A nanobody against the chaperone SycN

The starting design was a nanobody of 115 residues, modelled against one face of SycN, a type III secretion chaperone from Succinatimonas. The structures and binding effects described here all came from computation, and none was observed in an experiment. Residues are numbered sequentially along each chain, without an antibody numbering scheme.

Target: MIDREINELESRWGVSFSSFSKENPLSFRWNGLDYCLESSKGEEEFLIMSLSFPVASYDKHTLMMFLSECSVFNRHSIEFSVGFAKDRIMLLTKLSSDISAMDIENSVLNLKTIYDKVINGE

Starting nanobody: QVQLVESGGGLVQAGGSLRLSCAASGFTISNAATAWYRQAPGKEREWVAAISIFDGSTKYADSVKGRFTISRDNAKNTVYLQMNSLKPEDTAVYYCYVFGSSPYWGQGTQVTVSA

The nanobody's A33, I53 and F99, from CDR1, CDR2 and CDR3 respectively, gathered around the target's W13. I53 and F99 also touched the target's W30, whose backbone-level partner was the nanobody's N31, through a hydrogen bond. In CDR2, F54 lay against the target's V15, F17 and F28, and K59 hydrogen-bonded to its V15 backbone and S16. The nanobody's Y37, W47 and Y97 added hydrogen bonds to the target's E8, S11 and E105, in that order.

The first round combined F54Y and F99R in the nanobody, and was predicted to be very damaging. No reliable binding pose emerged. F54 had occupied a hydrophobic patch, and F99 had rested on the target's W13, W30, E105 and L109. A hydroxyl and a charge may both have been costly to bury there, though this round could not separate them.

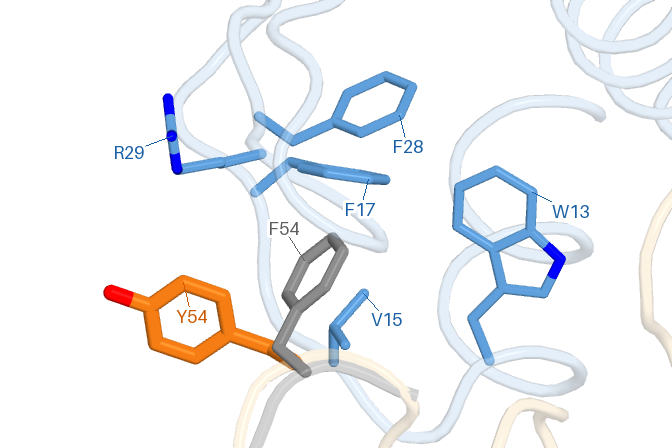
F54Y overlaid on the earlier pose near target V15, F17 and F28, with the old side chain gray, the new one orange and target residues blue. In every panel, a dashed line is a polar contact in that particular model; the text goes by what most predictions agree on, which may be fewer bonds.

F54H with S101E was predicted to impair binding severely, and the complex could not be modelled with confidence. Histidine offered the target's V15, F17 and F28 a smaller, more polar ring, while glutamate put a charge where CDR3 had only grazed the target's L109. Either could have been responsible.

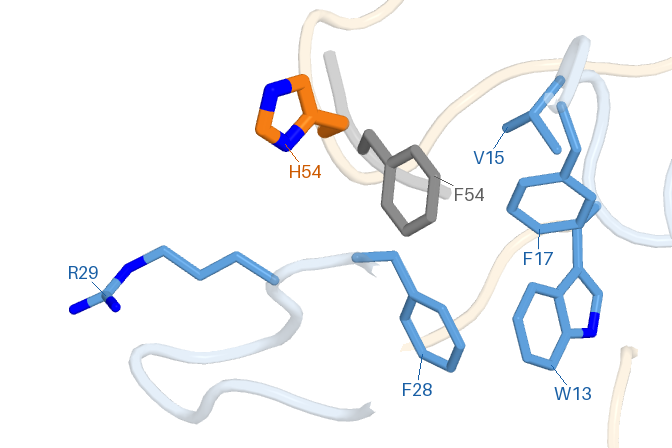
F54H overlaid on the earlier pose, with target V15, F17 and F28.

Next came F99I alone, predicted to be highly damaging. It too left the pose uncertain. Isoleucine is hydrophobic, so greasiness was evidently insufficient here. The target's W13 and W30 probably favored the reach and flat face of an aromatic ring.

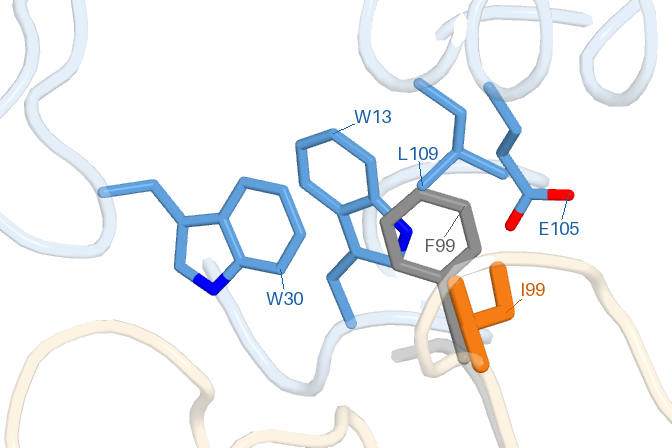
F99I overlaid on the earlier pose, with target W13, W30, E105 and L109.

The pairing of T34K and S52N was predicted to improve binding. Position 34 made no lasting target contact before or after. Serine 52 had merely brushed the target's W13, G14 and V15, whereas asparagine settled against G14 and hydrogen-bonded to its backbone. A glycine leaves its backbone accessible, which suits a short amide. Nearby, the nanobody's F54 exchanged contact with the target's F17 for W13 and W30. The new bond was a plausible source of the gain, but neither substitution was tested alone. Both were carried forward in the best design so far.

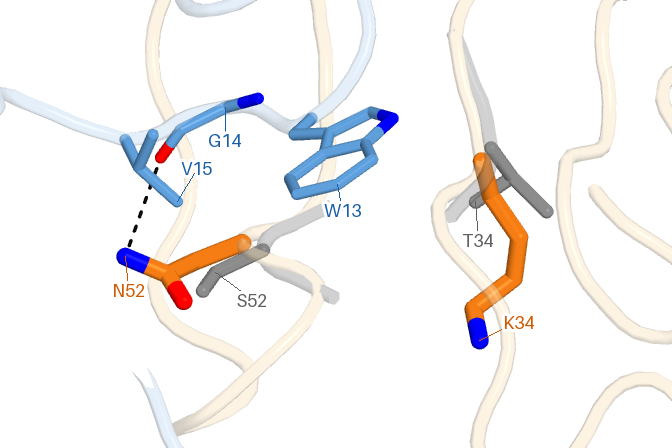
S52N and T34K, shown with target W13, G14 and V15.

On that background, A33R and N52L were predicted to be strongly damaging, and no dependable pose was found. Arginine needed far more room than the alanine tucked against the target's W13, and leucine could not supply the side-chain hydrogen bond to G14. Crowding, loss of that bond, or both may have mattered.

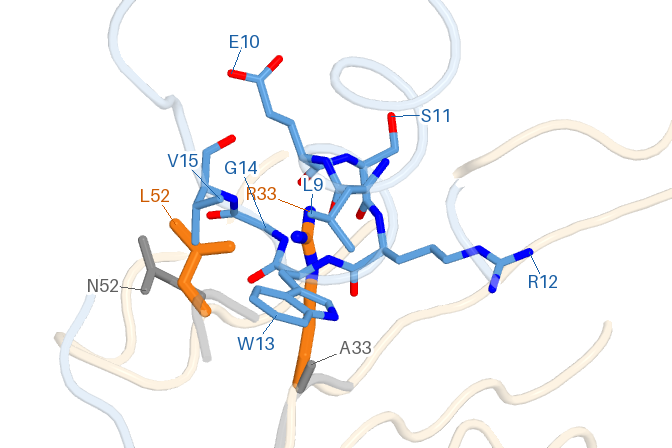
A33R and N52L overlaid on the earlier pose, with target R12, W13 and G14.

The following round, I53Y with K59H, was predicted to impair binding greatly. Again the placement was unresolved. I53 had fitted against the target's W13 and W30 while pairing backbones with W13, and tyrosine may have been too bulky. Histidine may have been too short to reproduce the lysine's bonds to the target's V15 and S16.

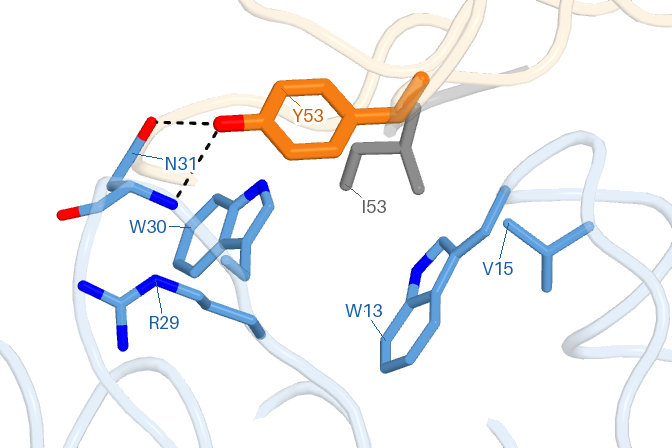
I53Y, shown with target W13, V15 and W30.

G100L, in CDR3, was predicted to be very damaging. Like the glycine, leucine only skimmed the target's W30 and L109, so the contacts did not explain the loss.

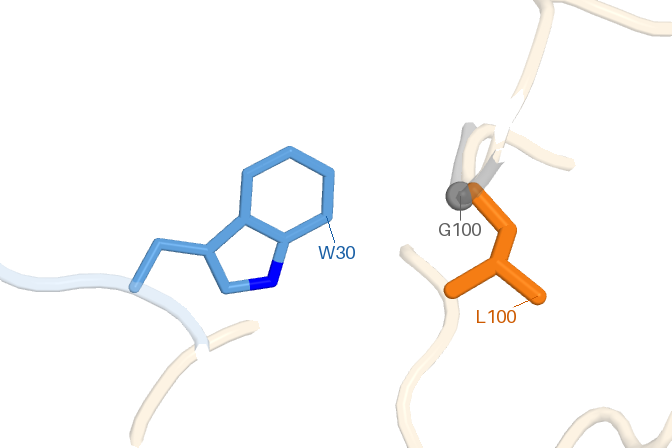
G100L, shown with target W30.

G100R was also predicted to impair binding, though less severely, with the same marginal contacts. Since both a hydrophobic and a charged side chain fared poorly, the loop may have depended on a backbone shape that glycine adopts most easily.

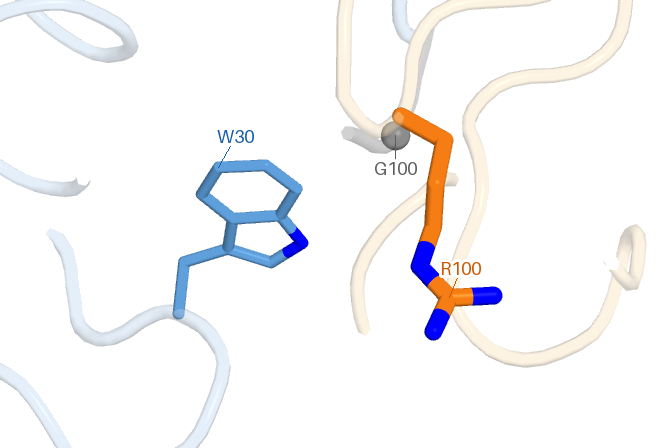
G100R, shown with target W30.

F54Y, now on its own, was predicted to be highly damaging. Phenylalanine had touched the target's W13, V15, F28 and W30. Tyrosine kept only V15 of these and turned to the target's R29, hydrogen-bonding to its backbone. The nanobody's N31 and I53 also lost their contacts with W30. The hydroxyl seemed to have found a partner at the expense of the surrounding fit.

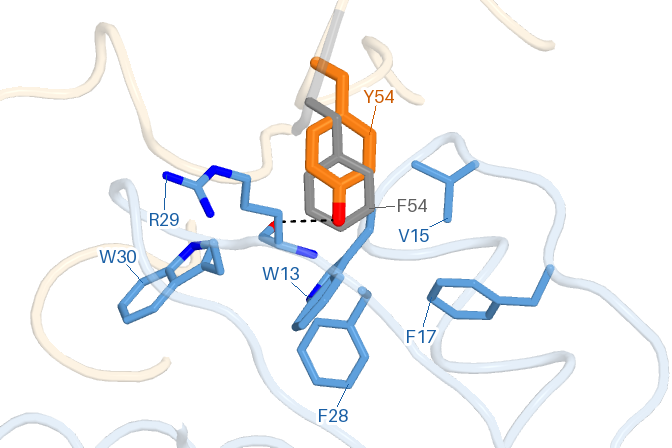
F54Y, shown with target W13, V15, F28, R29 and W30.

Together, N31T and N52H were predicted to impair binding sharply and gave no trustworthy pose. Both altered hydrogen-bonding positions, facing the target's W30 and G14 respectively. The bond to W30 involved backbone, so its fate was hard to infer, while histidine's ring may have fitted G14 less well than the amide.

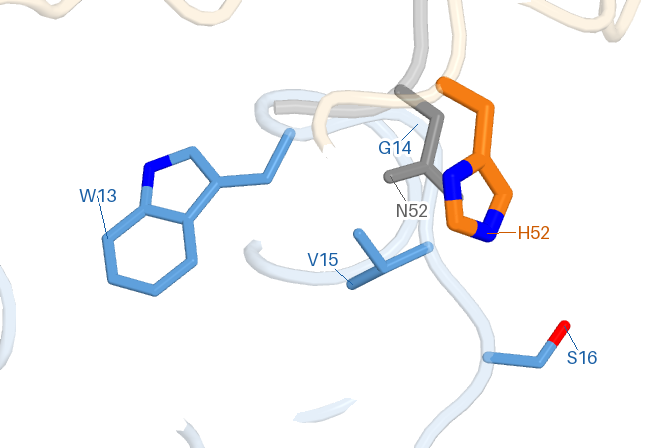
N52H, shown with target W13, G14, V15 and S16.

P103R, in CDR3, was predicted to be advantageous. Proline had scarcely reached the target's E105, N106 and L109. Arginine formed a salt bridge with E105, hydrogen-bonded to N106 and the M102 backbone, and lay against M102. Its length and positive, hydrogen-donating tip suited this polar stretch of helix, apparently outweighing the nearby like charge of the target's R12. With R103 added, this became the best design so far.

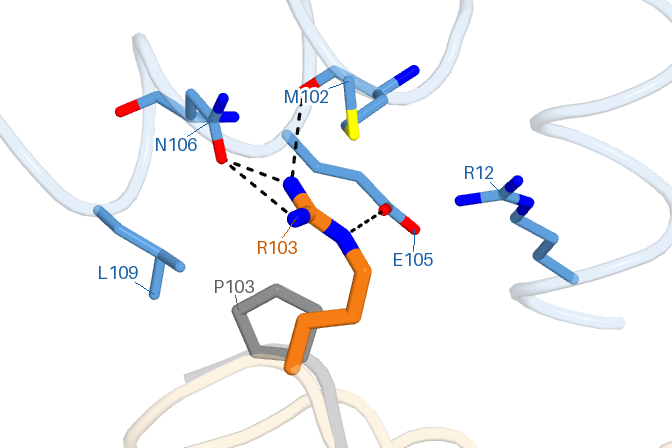
P103R, shown with target R12, M102, E105 and N106.

I53L with S102V was then predicted to be damaging. Leucine retained the backbone bond to the target's W13 and the contacts with W13 and W30, and valine, like serine, hardly met L109. The nanobody's R103 gained packing against the target's E105 but lost its bond to the M102 backbone. That shift may have contributed, though it could not be assigned to either substitution.

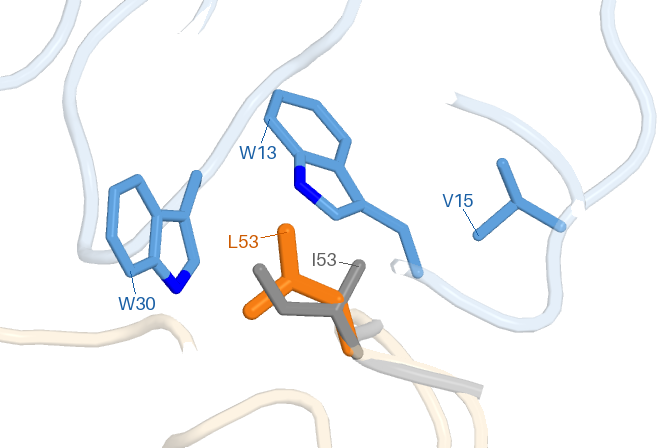
I53L, shown with target W13, V15 and W30.

Another pair, N31D and S102F, was predicted to impair binding. Aspartate preserved the backbone hydrogen bond to the target's W30, and phenylalanine gained no real hold on L109. R103 again lost its bond to the target's M102. Both this round and the previous one had enlarged position 102, hinting that bulk there disturbed the neighboring arginine, although the accompanying substitutions left that unproven.

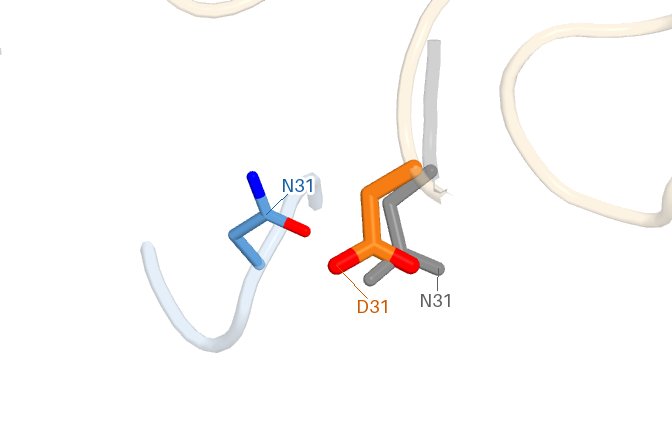
The nanobody's N31D, shown with the target's own N31.

F54Y returned, this time with R103 present, and was predicted to be damaging, if less so than before. Tyrosine again gave up the target's W13, F28 and W30 for a bond to the R29 backbone. The nanobody's other contacts with W30 survived, and its Y37 gained contact with the target's R12, but this apparently did not make up for the lost aromatic packing.

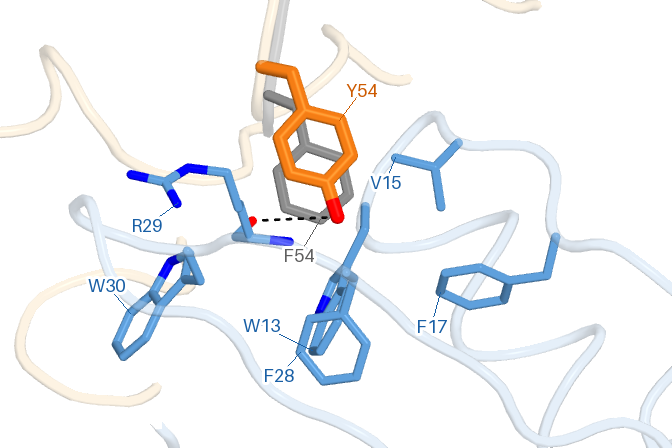
F54Y, shown with target W13, V15, F28, R29 and W30.

Taken alone, F99R was predicted to impair binding drastically, leaving no credible pose. Although the target's E105 offered a possible charge partner, the rest of the site consisted of W13, W30 and L109. Together with F99I, this suggested a need for a side chain that was both aromatic and nonpolar.

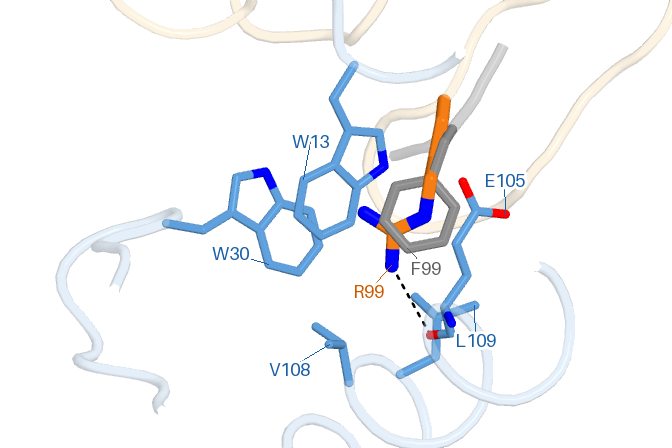
F99R, shown with target W13, W30, E105 and L109.

The combination of N52T and K59F was predicted to be very damaging, and its position on the target remained undetermined. Threonine is shorter than asparagine and may have missed the target's G14 backbone. Phenylalanine had no donor to replace the lysine's bonds to V15 and S16. Their separate effects were unknown.

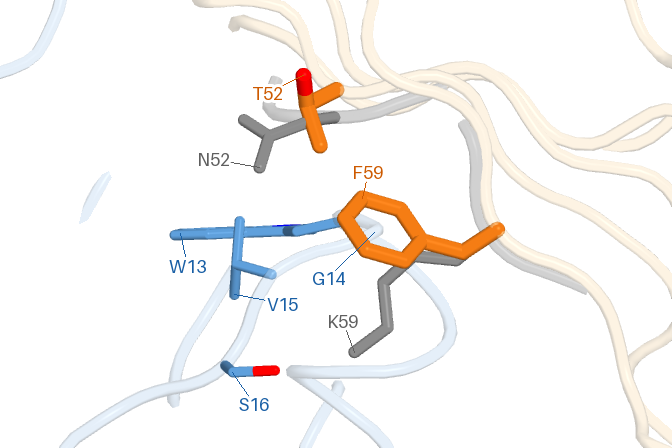
K59F and N52T overlaid on the earlier pose, with target G14, V15 and S16.

S102A was predicted to be tolerated, with essentially no change in binding. Alanine touched the target's L109 as lightly as serine had, suggesting that the hydroxyl contributed little. The substitution was not carried forward.

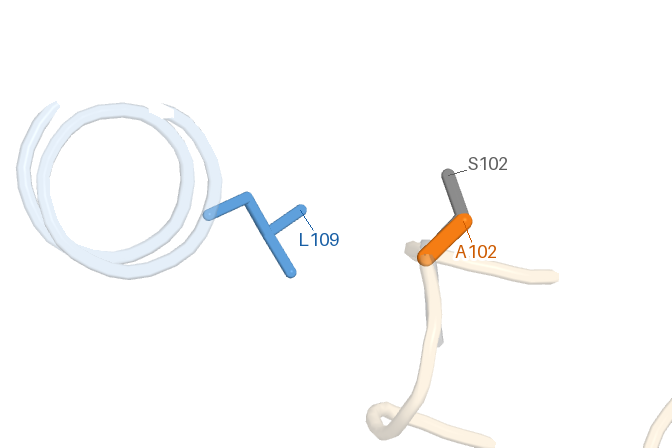
S102A, shown with target L109.

The best design overall carried T34K, S52N and P103R. It was predicted to bind far better than the starting nanobody, and its interface was modelled with confidence.

Final nanobody: QVQLVESGGGLVQAGGSLRLSCAASGFTISNAAKAWYRQAPGKEREWVAAINIFDGSTKYADSVKGRFTISRDNAKNTVYLQMNSLKPEDTAVYYCYVFGSSRYWGQGTQVTVSA

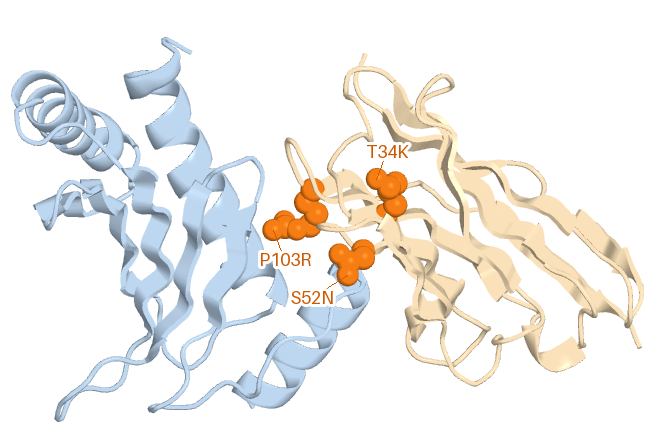
The final complex, with the target pale blue, the nanobody pale orange and the side chains changed by T34K, S52N and P103R as orange spheres.

For this target, the predictions favored a hydrophobic center bordered by well-placed polar groups. At the center, the target's W13 and W30 were best met by phenylalanines at nanobody positions 54 and 99, supported by A33 and I53. Along the target's G14 to S16 loop, the favored design used the hydrogen bond donors N52 and K59, though the evidence for these four supporting residues came only from paired substitutions. The target's helix around E105 favored a long, positive side chain at nanobody position 103. The nanobody's Y37, W47 and Y97 supplied further hydrogen bonds but were never varied. The predictions argued against adding a hydroxyl at 54, putting a branched or charged side chain at 99, or replacing G100 with a large residue, and more tentatively against bulk at 102.